Editing a minibinder against a Microbulbifer sulfurtransferase

The target is a rhodanese-related sulfurtransferase from Microbulbifer.

Target sequence: MIKTIAEIVGPAKAQCNLVSAEEAAAIKAQAPDTLILDVREPAEAEKLKTEGSVNIPRGILEMKIGEVATSSDQPILIHCATGGRAALSAVALANMGYTNVRVIDADCESVAACLHC

Starting binder sequence: SEAERLFKEKARLLIEYHRHAREYKRVVKTDRRRARRALREAIRALREAVRVVEEIQRVVRPDDERSQRRAEAIPILLPAHRQKLQAAERRLQ

All structures and binding outcomes here are computer predictions, not measurements.

Round 1. Problem: Classify the binder's K10E edit as predicted to be affinity-enhancing, affinity-reducing or neutral. Solution: Affinity-reducing, in the model. K10, on the binder's first helix, forms a salt bridge with target E22, and the variant has no reliable placement on the target. Glutamate reverses the charge, probably turning an attraction into a repulsion. The starting design remains the parent sequence.

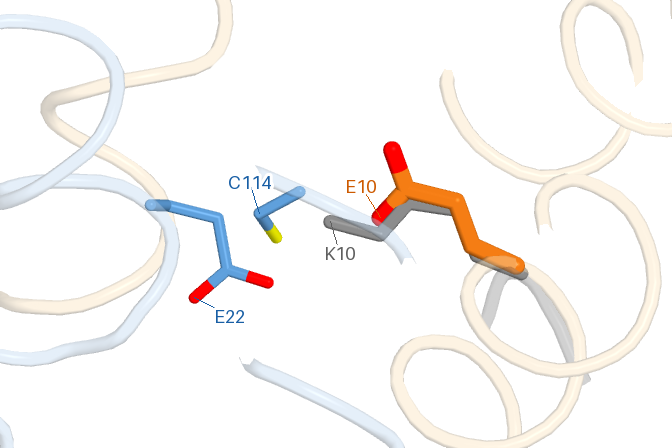
K10E laid onto the parent's pose near target E22 and C114, with the old side chain gray, the new one orange and target residues blue. Here and below, any dashes link polar atoms that lie close in one sampled model; some don't hold up in repeat predictions, and the text doesn't count them.

Round 2. Problem: Is F7V expected to impair binding to the target? Solution: Yes, predicted binding is impaired. Binder F7, also on the first helix, rests against target E22, and with valine the model cannot settle on a bound arrangement. The shorter side chain may give up packing that this particular parent sequence needs. F7 stays.

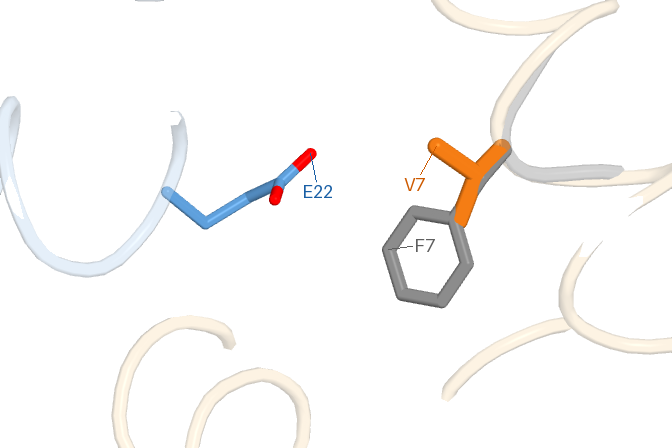
F7V laid onto the parent's pose beside target E22.

Round 3. Problem: Is the computed effect of K10P on affinity positive, negative or null? Solution: Negative. Proline cannot replace the salt bridge from binder K10 to target E22, and no trustworthy complex emerges. It also lacks the backbone NH used in helical hydrogen bonding, so it may distort the first helix as well. The edit is dropped.

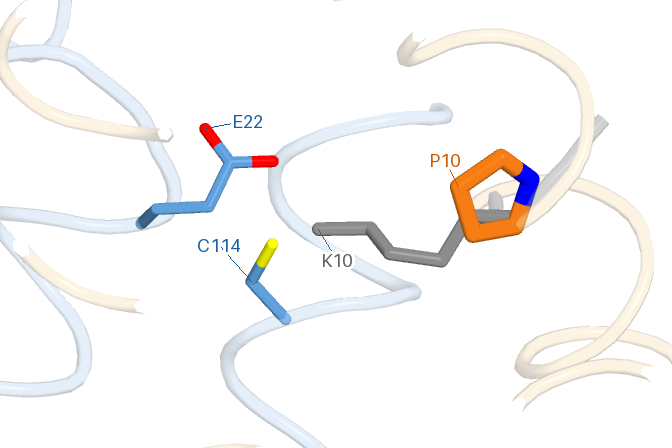
K10P laid onto the parent's pose near target E22 and C114.

Round 4. Problem: With H18N, is modelled binding tightened or loosened? Solution: Tightened, by the look of it. Binder H18, on the first helix, hydrogen-bonds to the backbone of target A113 and lies against H116 and C117. N18 bonds to the backbone of target A112 instead and still touches H116. Elsewhere, binder R22 gains a salt bridge with target E51, and binder K84 gains packing and a hydrogen bond with target H116. The compact amide may let the binder seat itself better against the end of the target chain. H18N joins the parent sequence.

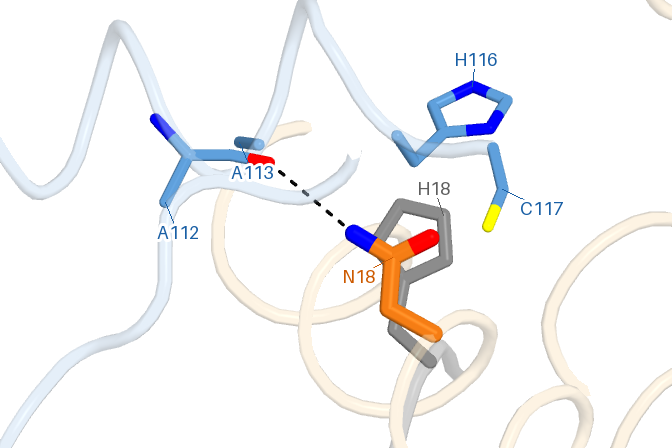
H18N with target A112, A113, H116 and C117.

Round 5. Problem: Is N18T a neutral change as far as predicted binding goes? Solution: No, it's detrimental. Binder N18 hydrogen-bonds to the backbone of target A112 and touches H116, whereas the threonine variant's placement is uncertain. Threonine is polar too, but it is shorter and branches next to the backbone, so it may fail to reach the same partner. N18 stays.

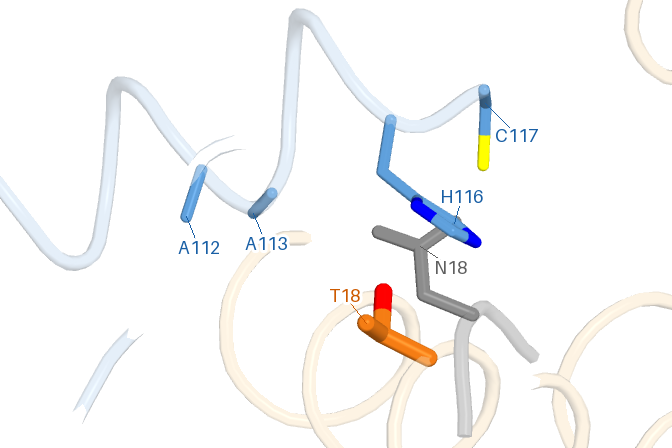
N18T with target A112, A113, H116 and C117.

Round 6. Problem: Classify N18R by its expected effect: affinity-enhancing, affinity-reducing or neutral. Solution: Strongly affinity-reducing, as predicted here. Binder N18's contacts with target A112 and H116 give way to a complex the model cannot resolve. Arginine can donate hydrogen bonds, but it is probably too long for a site that accepts histidine and prefers asparagine. The parent sequence is unchanged.

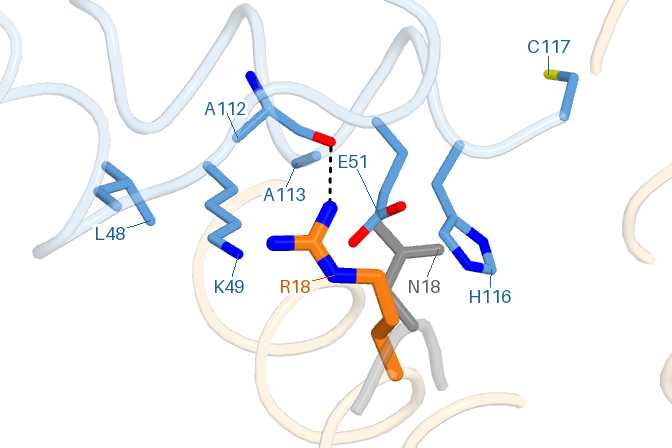
N18R with target L48, K49, E51, A112, A113, H116 and C117.

Round 7. Problem: Does K10N impair predicted binding? Solution: Yes, it does. Asparagine lacks the charge and reach with which binder K10 pairs with target E22, and no dependable docking results. Since acidic, helix-breaking and neutral polar replacements all fare worse, the simplest inference is that the salt bridge itself matters. K10 is retained.

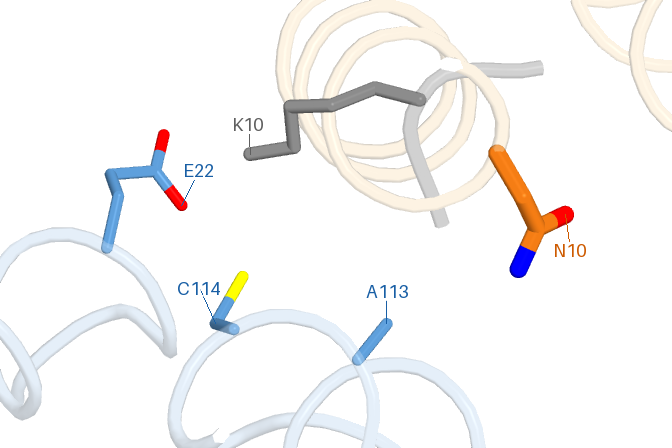
K10N with target E22, A113 and C114.

Round 8. Problem: Is the modelled effect of L14W on affinity positive, negative or null? Solution: Negative, by a wide margin. Binder L14, on the first helix, packs against target A113, while the tryptophan variant has no clear binding position. Alanine's small side chain lets helices approach closely, and a bulky indole may wedge them apart. L14 stays.

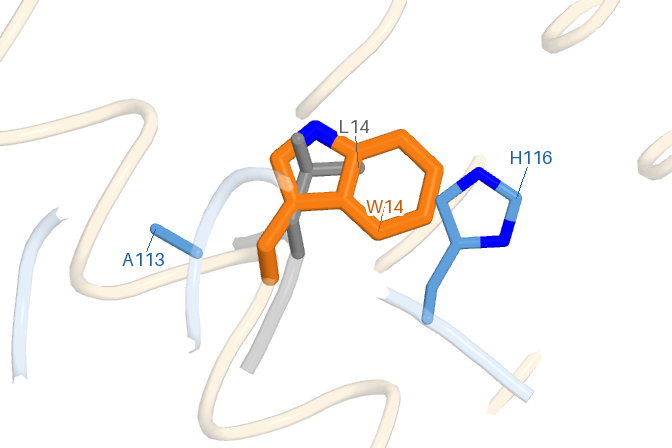
L14W with target A113 and H116.

Round 9. Problem: With K84Y, is binding predicted to tighten or loosen? Solution: To loosen, by the look of it. Binder K84, on the third helix, lies against target H116 and hydrogen-bonds both to it and to the backbone of C117. With tyrosine, the arrangement of the complex is in doubt. A flexible, positively charged side chain probably suits these polar chain-end groups better than a rigid ring does. The edit is discarded.

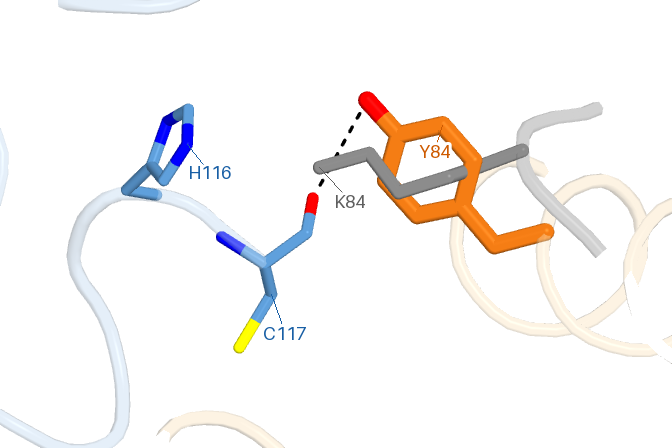
K84Y with target H116 and C117.

Round 10. Problem: Is A73N expected to be neutral for binding? Solution: No, it's predicted to be highly detrimental. Binder A73, on the third helix, sits against target E22, and the variant yields no convincing complex. There may be room for little more than a methyl group here, and asparagine is also a poorer helix former. A73 remains.

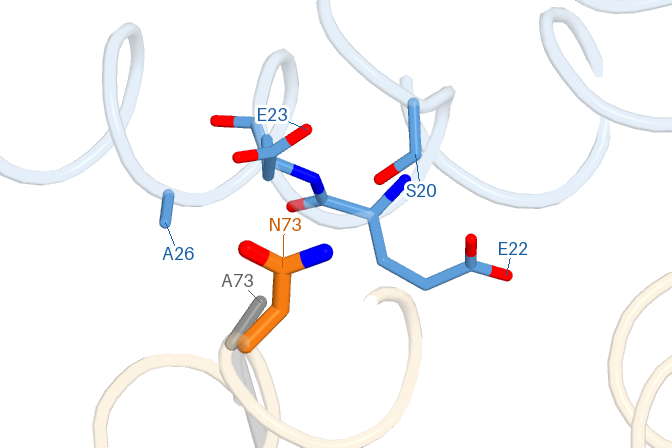
A73N laid onto the parent's pose near target S20, E22, E23 and A26.

Round 11. Problem: Classify A80V as affinity-enhancing, affinity-reducing or neutral in the model. Solution: Predicted to be affinity-enhancing. Neither alanine nor valine at this position on the binder's third helix keeps a steady contact with the target, so the contacts do not explain the gain. An effect on the binder's own packing is only a guess. A80V is carried forward.

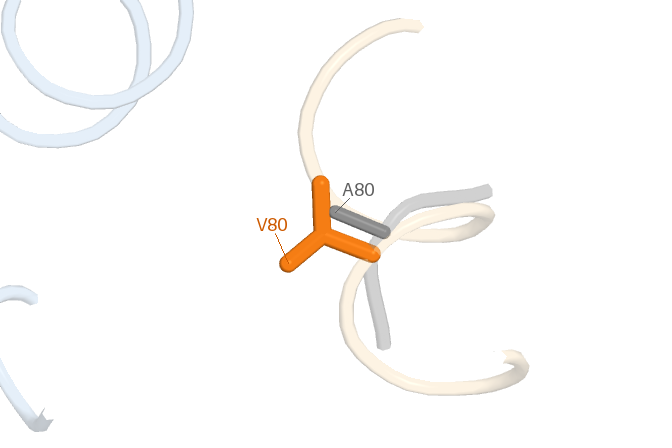
A80V, with no target residue close enough to be drawn.

Round 12. Problem: Does the binder's R22Y edit impair computed binding? Solution: Yes, severely. Binder R22, on the first helix, has formed a salt bridge with target E51 since round 4. Uncharged tyrosine cannot do so, and the model no longer places the binder with confidence. The lost charge pair is a likely cause, though the ring may also fit poorly. R22 stays.

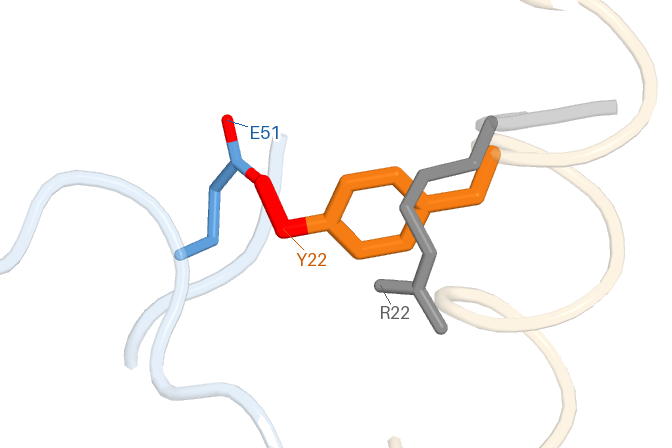
Binder edit R22Y with target E51.

Round 13. Problem: Is the predicted effect of I15L on affinity positive, negative or null? Solution: Positive. On the binder's first helix, I15 packs against target E109 and A113, while L15 packs against A112 and A113. Leucine is the same size but branches farther from the backbone, which may fit the two alanines better and generally suits a helix. I15L enters the parent sequence.

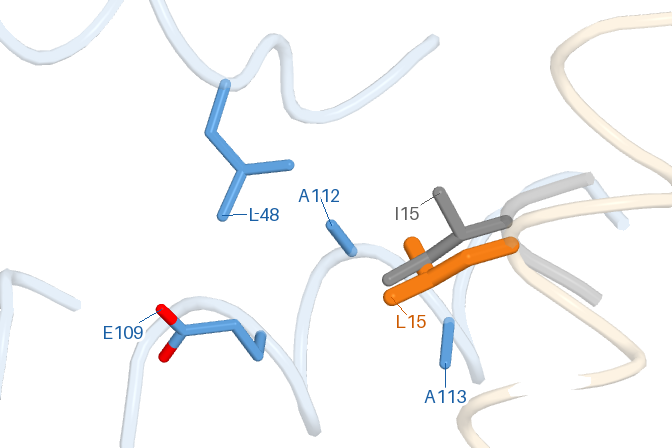
I15L with target L48, E109, A112 and A113.

Round 14. Problem: With the binder's K25R edit, is modelled binding tightened or loosened? Solution: Seemingly neither. Binder K25, on the first helix, has no lasting contact with the target, whereas R25 forms a salt bridge with target E51. That glutamate already pairs with binder R22 in the parent sequence, so another positive partner may add little. K25 is kept.

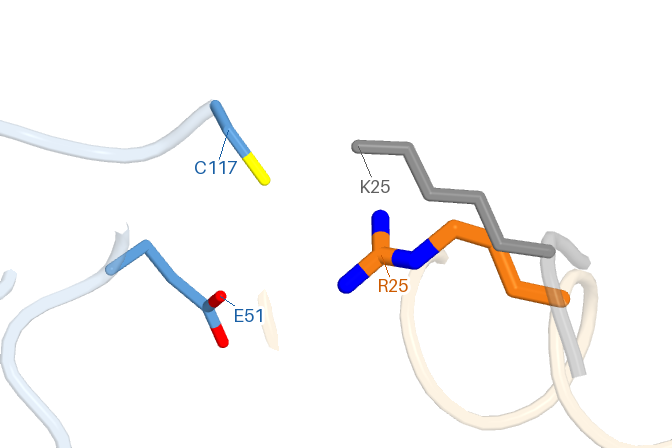
Binder edit K25R with target E51 and C117.

Round 15. Problem: Is A11V a neutral change for predicted binding? Solution: No, it's beneficial. Binder A11, on the first helix, only grazes target A113, but V11 packs against E109, S110 and A113. Binder Y17 also gains a hydrogen bond to the backbone of target C117, and binder R22 comes to rest against that same residue. The larger side chain seems to fill space that alanine leaves empty. A11V is adopted.

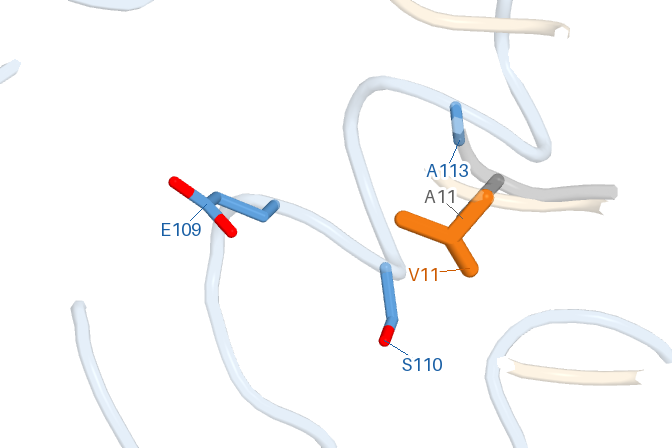
A11V with target E109, S110 and A113.

Round 16. Problem: Classify L77F as expected to be affinity-enhancing, affinity-reducing or neutral. Solution: Sharply affinity-reducing, in the model. Binder L77, on the third helix, nestles against target E22, A25 and A26, while F77 touches only E22. The flat, larger ring apparently cannot settle onto the alanines as leucine does. L77 stays.

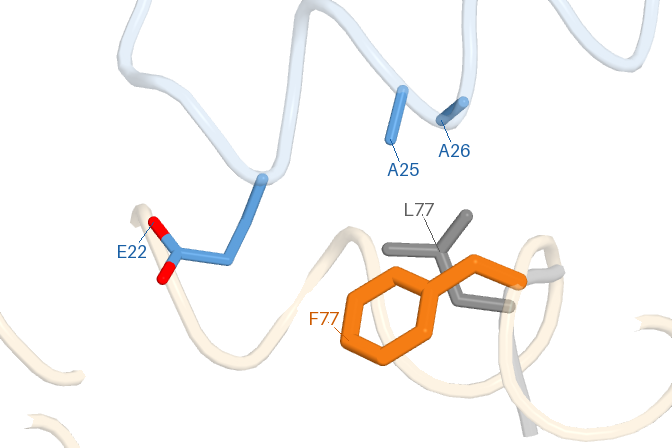
L77F with target E22, A25 and A26.

Round 17. Problem: Is V11H predicted to impair binding? Solution: No; computed binding is left about intact. Binder V11 packs against target E109, S110 and A113. H11 packs against target S110, A113 and C114 and hydrogen-bonds to E22 and S110. However, binder L15 loses a contact it has by now made with target E109, and binder Y17 loses its packing on target H116. Gains and losses plausibly cancel, and the parent sequence keeps V11.

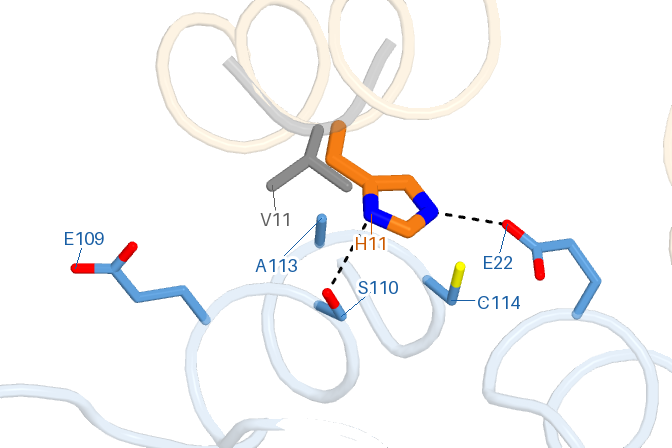
V11H with target E22, E109, S110, A113 and C114.

Round 18. Problem: In the current parent sequence, is the computed effect of F7V on affinity positive, negative or null? Solution: Roughly null. Binder F7 packs against target E22, which V7 merely brushes, while binder R66 gains a salt bridge and a backbone hydrogen bond with target D105. The same edit lowers predicted binding in round 2, so the edits adopted since may have made the ring dispensable, or R66 may compensate. F7 stays.

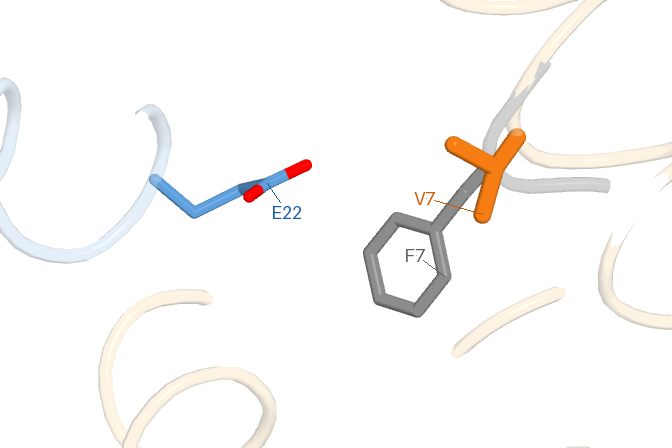
F7V with target E22.

Round 19. Problem: With R69H, is binding expected to tighten or loosen? Solution: Neither, it seems. Binder R69, on the third helix, hydrogen-bonds to the backbone of target L18 and forms a salt bridge with E23, against which it also packs. H69 loses the backbone bond and the salt bridge but still touches target E23 and hydrogen-bonds to it. A polar contact may be enough here. The edit is not carried forward.

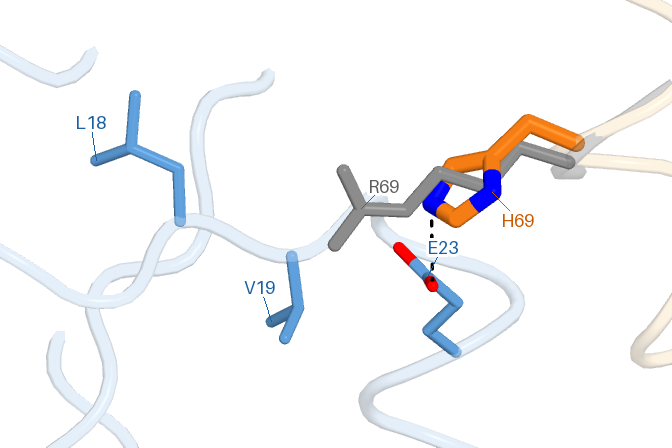
R69H with target L18, V19 and E23.

The best design overall carries A11V, I15L, H18N and A80V. It is predicted to bind far better than the starting design, and its interface is modelled with confidence.

Final binder sequence: SEAERLFKEKVRLLLEYNRHAREYKRVVKTDRRRARRALREAIRALREAVRVVEEIQRVVRPDDERSQRRAEAIPILLPVHRQKLQAAERRLQ

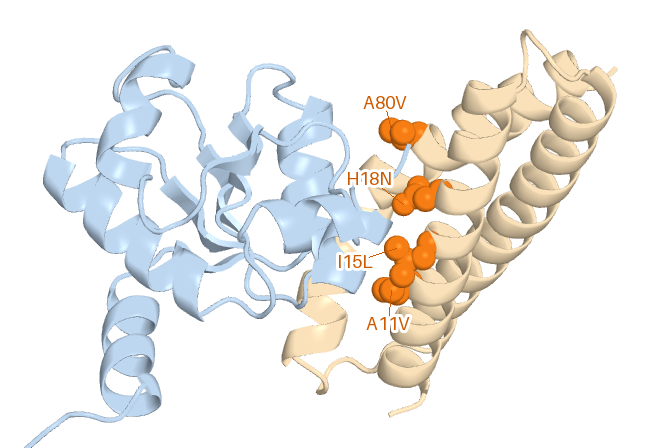
The whole final complex, with the target pale blue, the binder pale orange and the side chains that differ from the start shown as orange spheres.

The predictions favor a binder that lays close-fitting side chains on two alanine-rich target helices. Against target E109, S110, A112 and A113, they favor leucine at binder positions 14 and 15 and something larger than alanine at 11, where valine and histidine do about equally well. Against target E22, A25 and A26, they favor a small A73 and an aliphatic L77 on the binder. Binder V80 is also favored, for reasons the contacts do not reveal.

Around this packing, the predictions favor positive charges facing the target's glutamates: binder K10 at target E22, and binder R22 at target E51. At the end of the target chain, they favor the compact amide of binder N18, which bonds to the backbone of target A112 and C117, and the flexible binder K84, which bonds to target H116 and C117. Binder positions 25 and 69 tolerate the replacements tried, as does position 7 in the improved design.

The predictions argue against large rings at binder positions 14 and 77, asparagine at 73, threonine or arginine at 18, and giving up the positive side chains at 10, 22 and 84.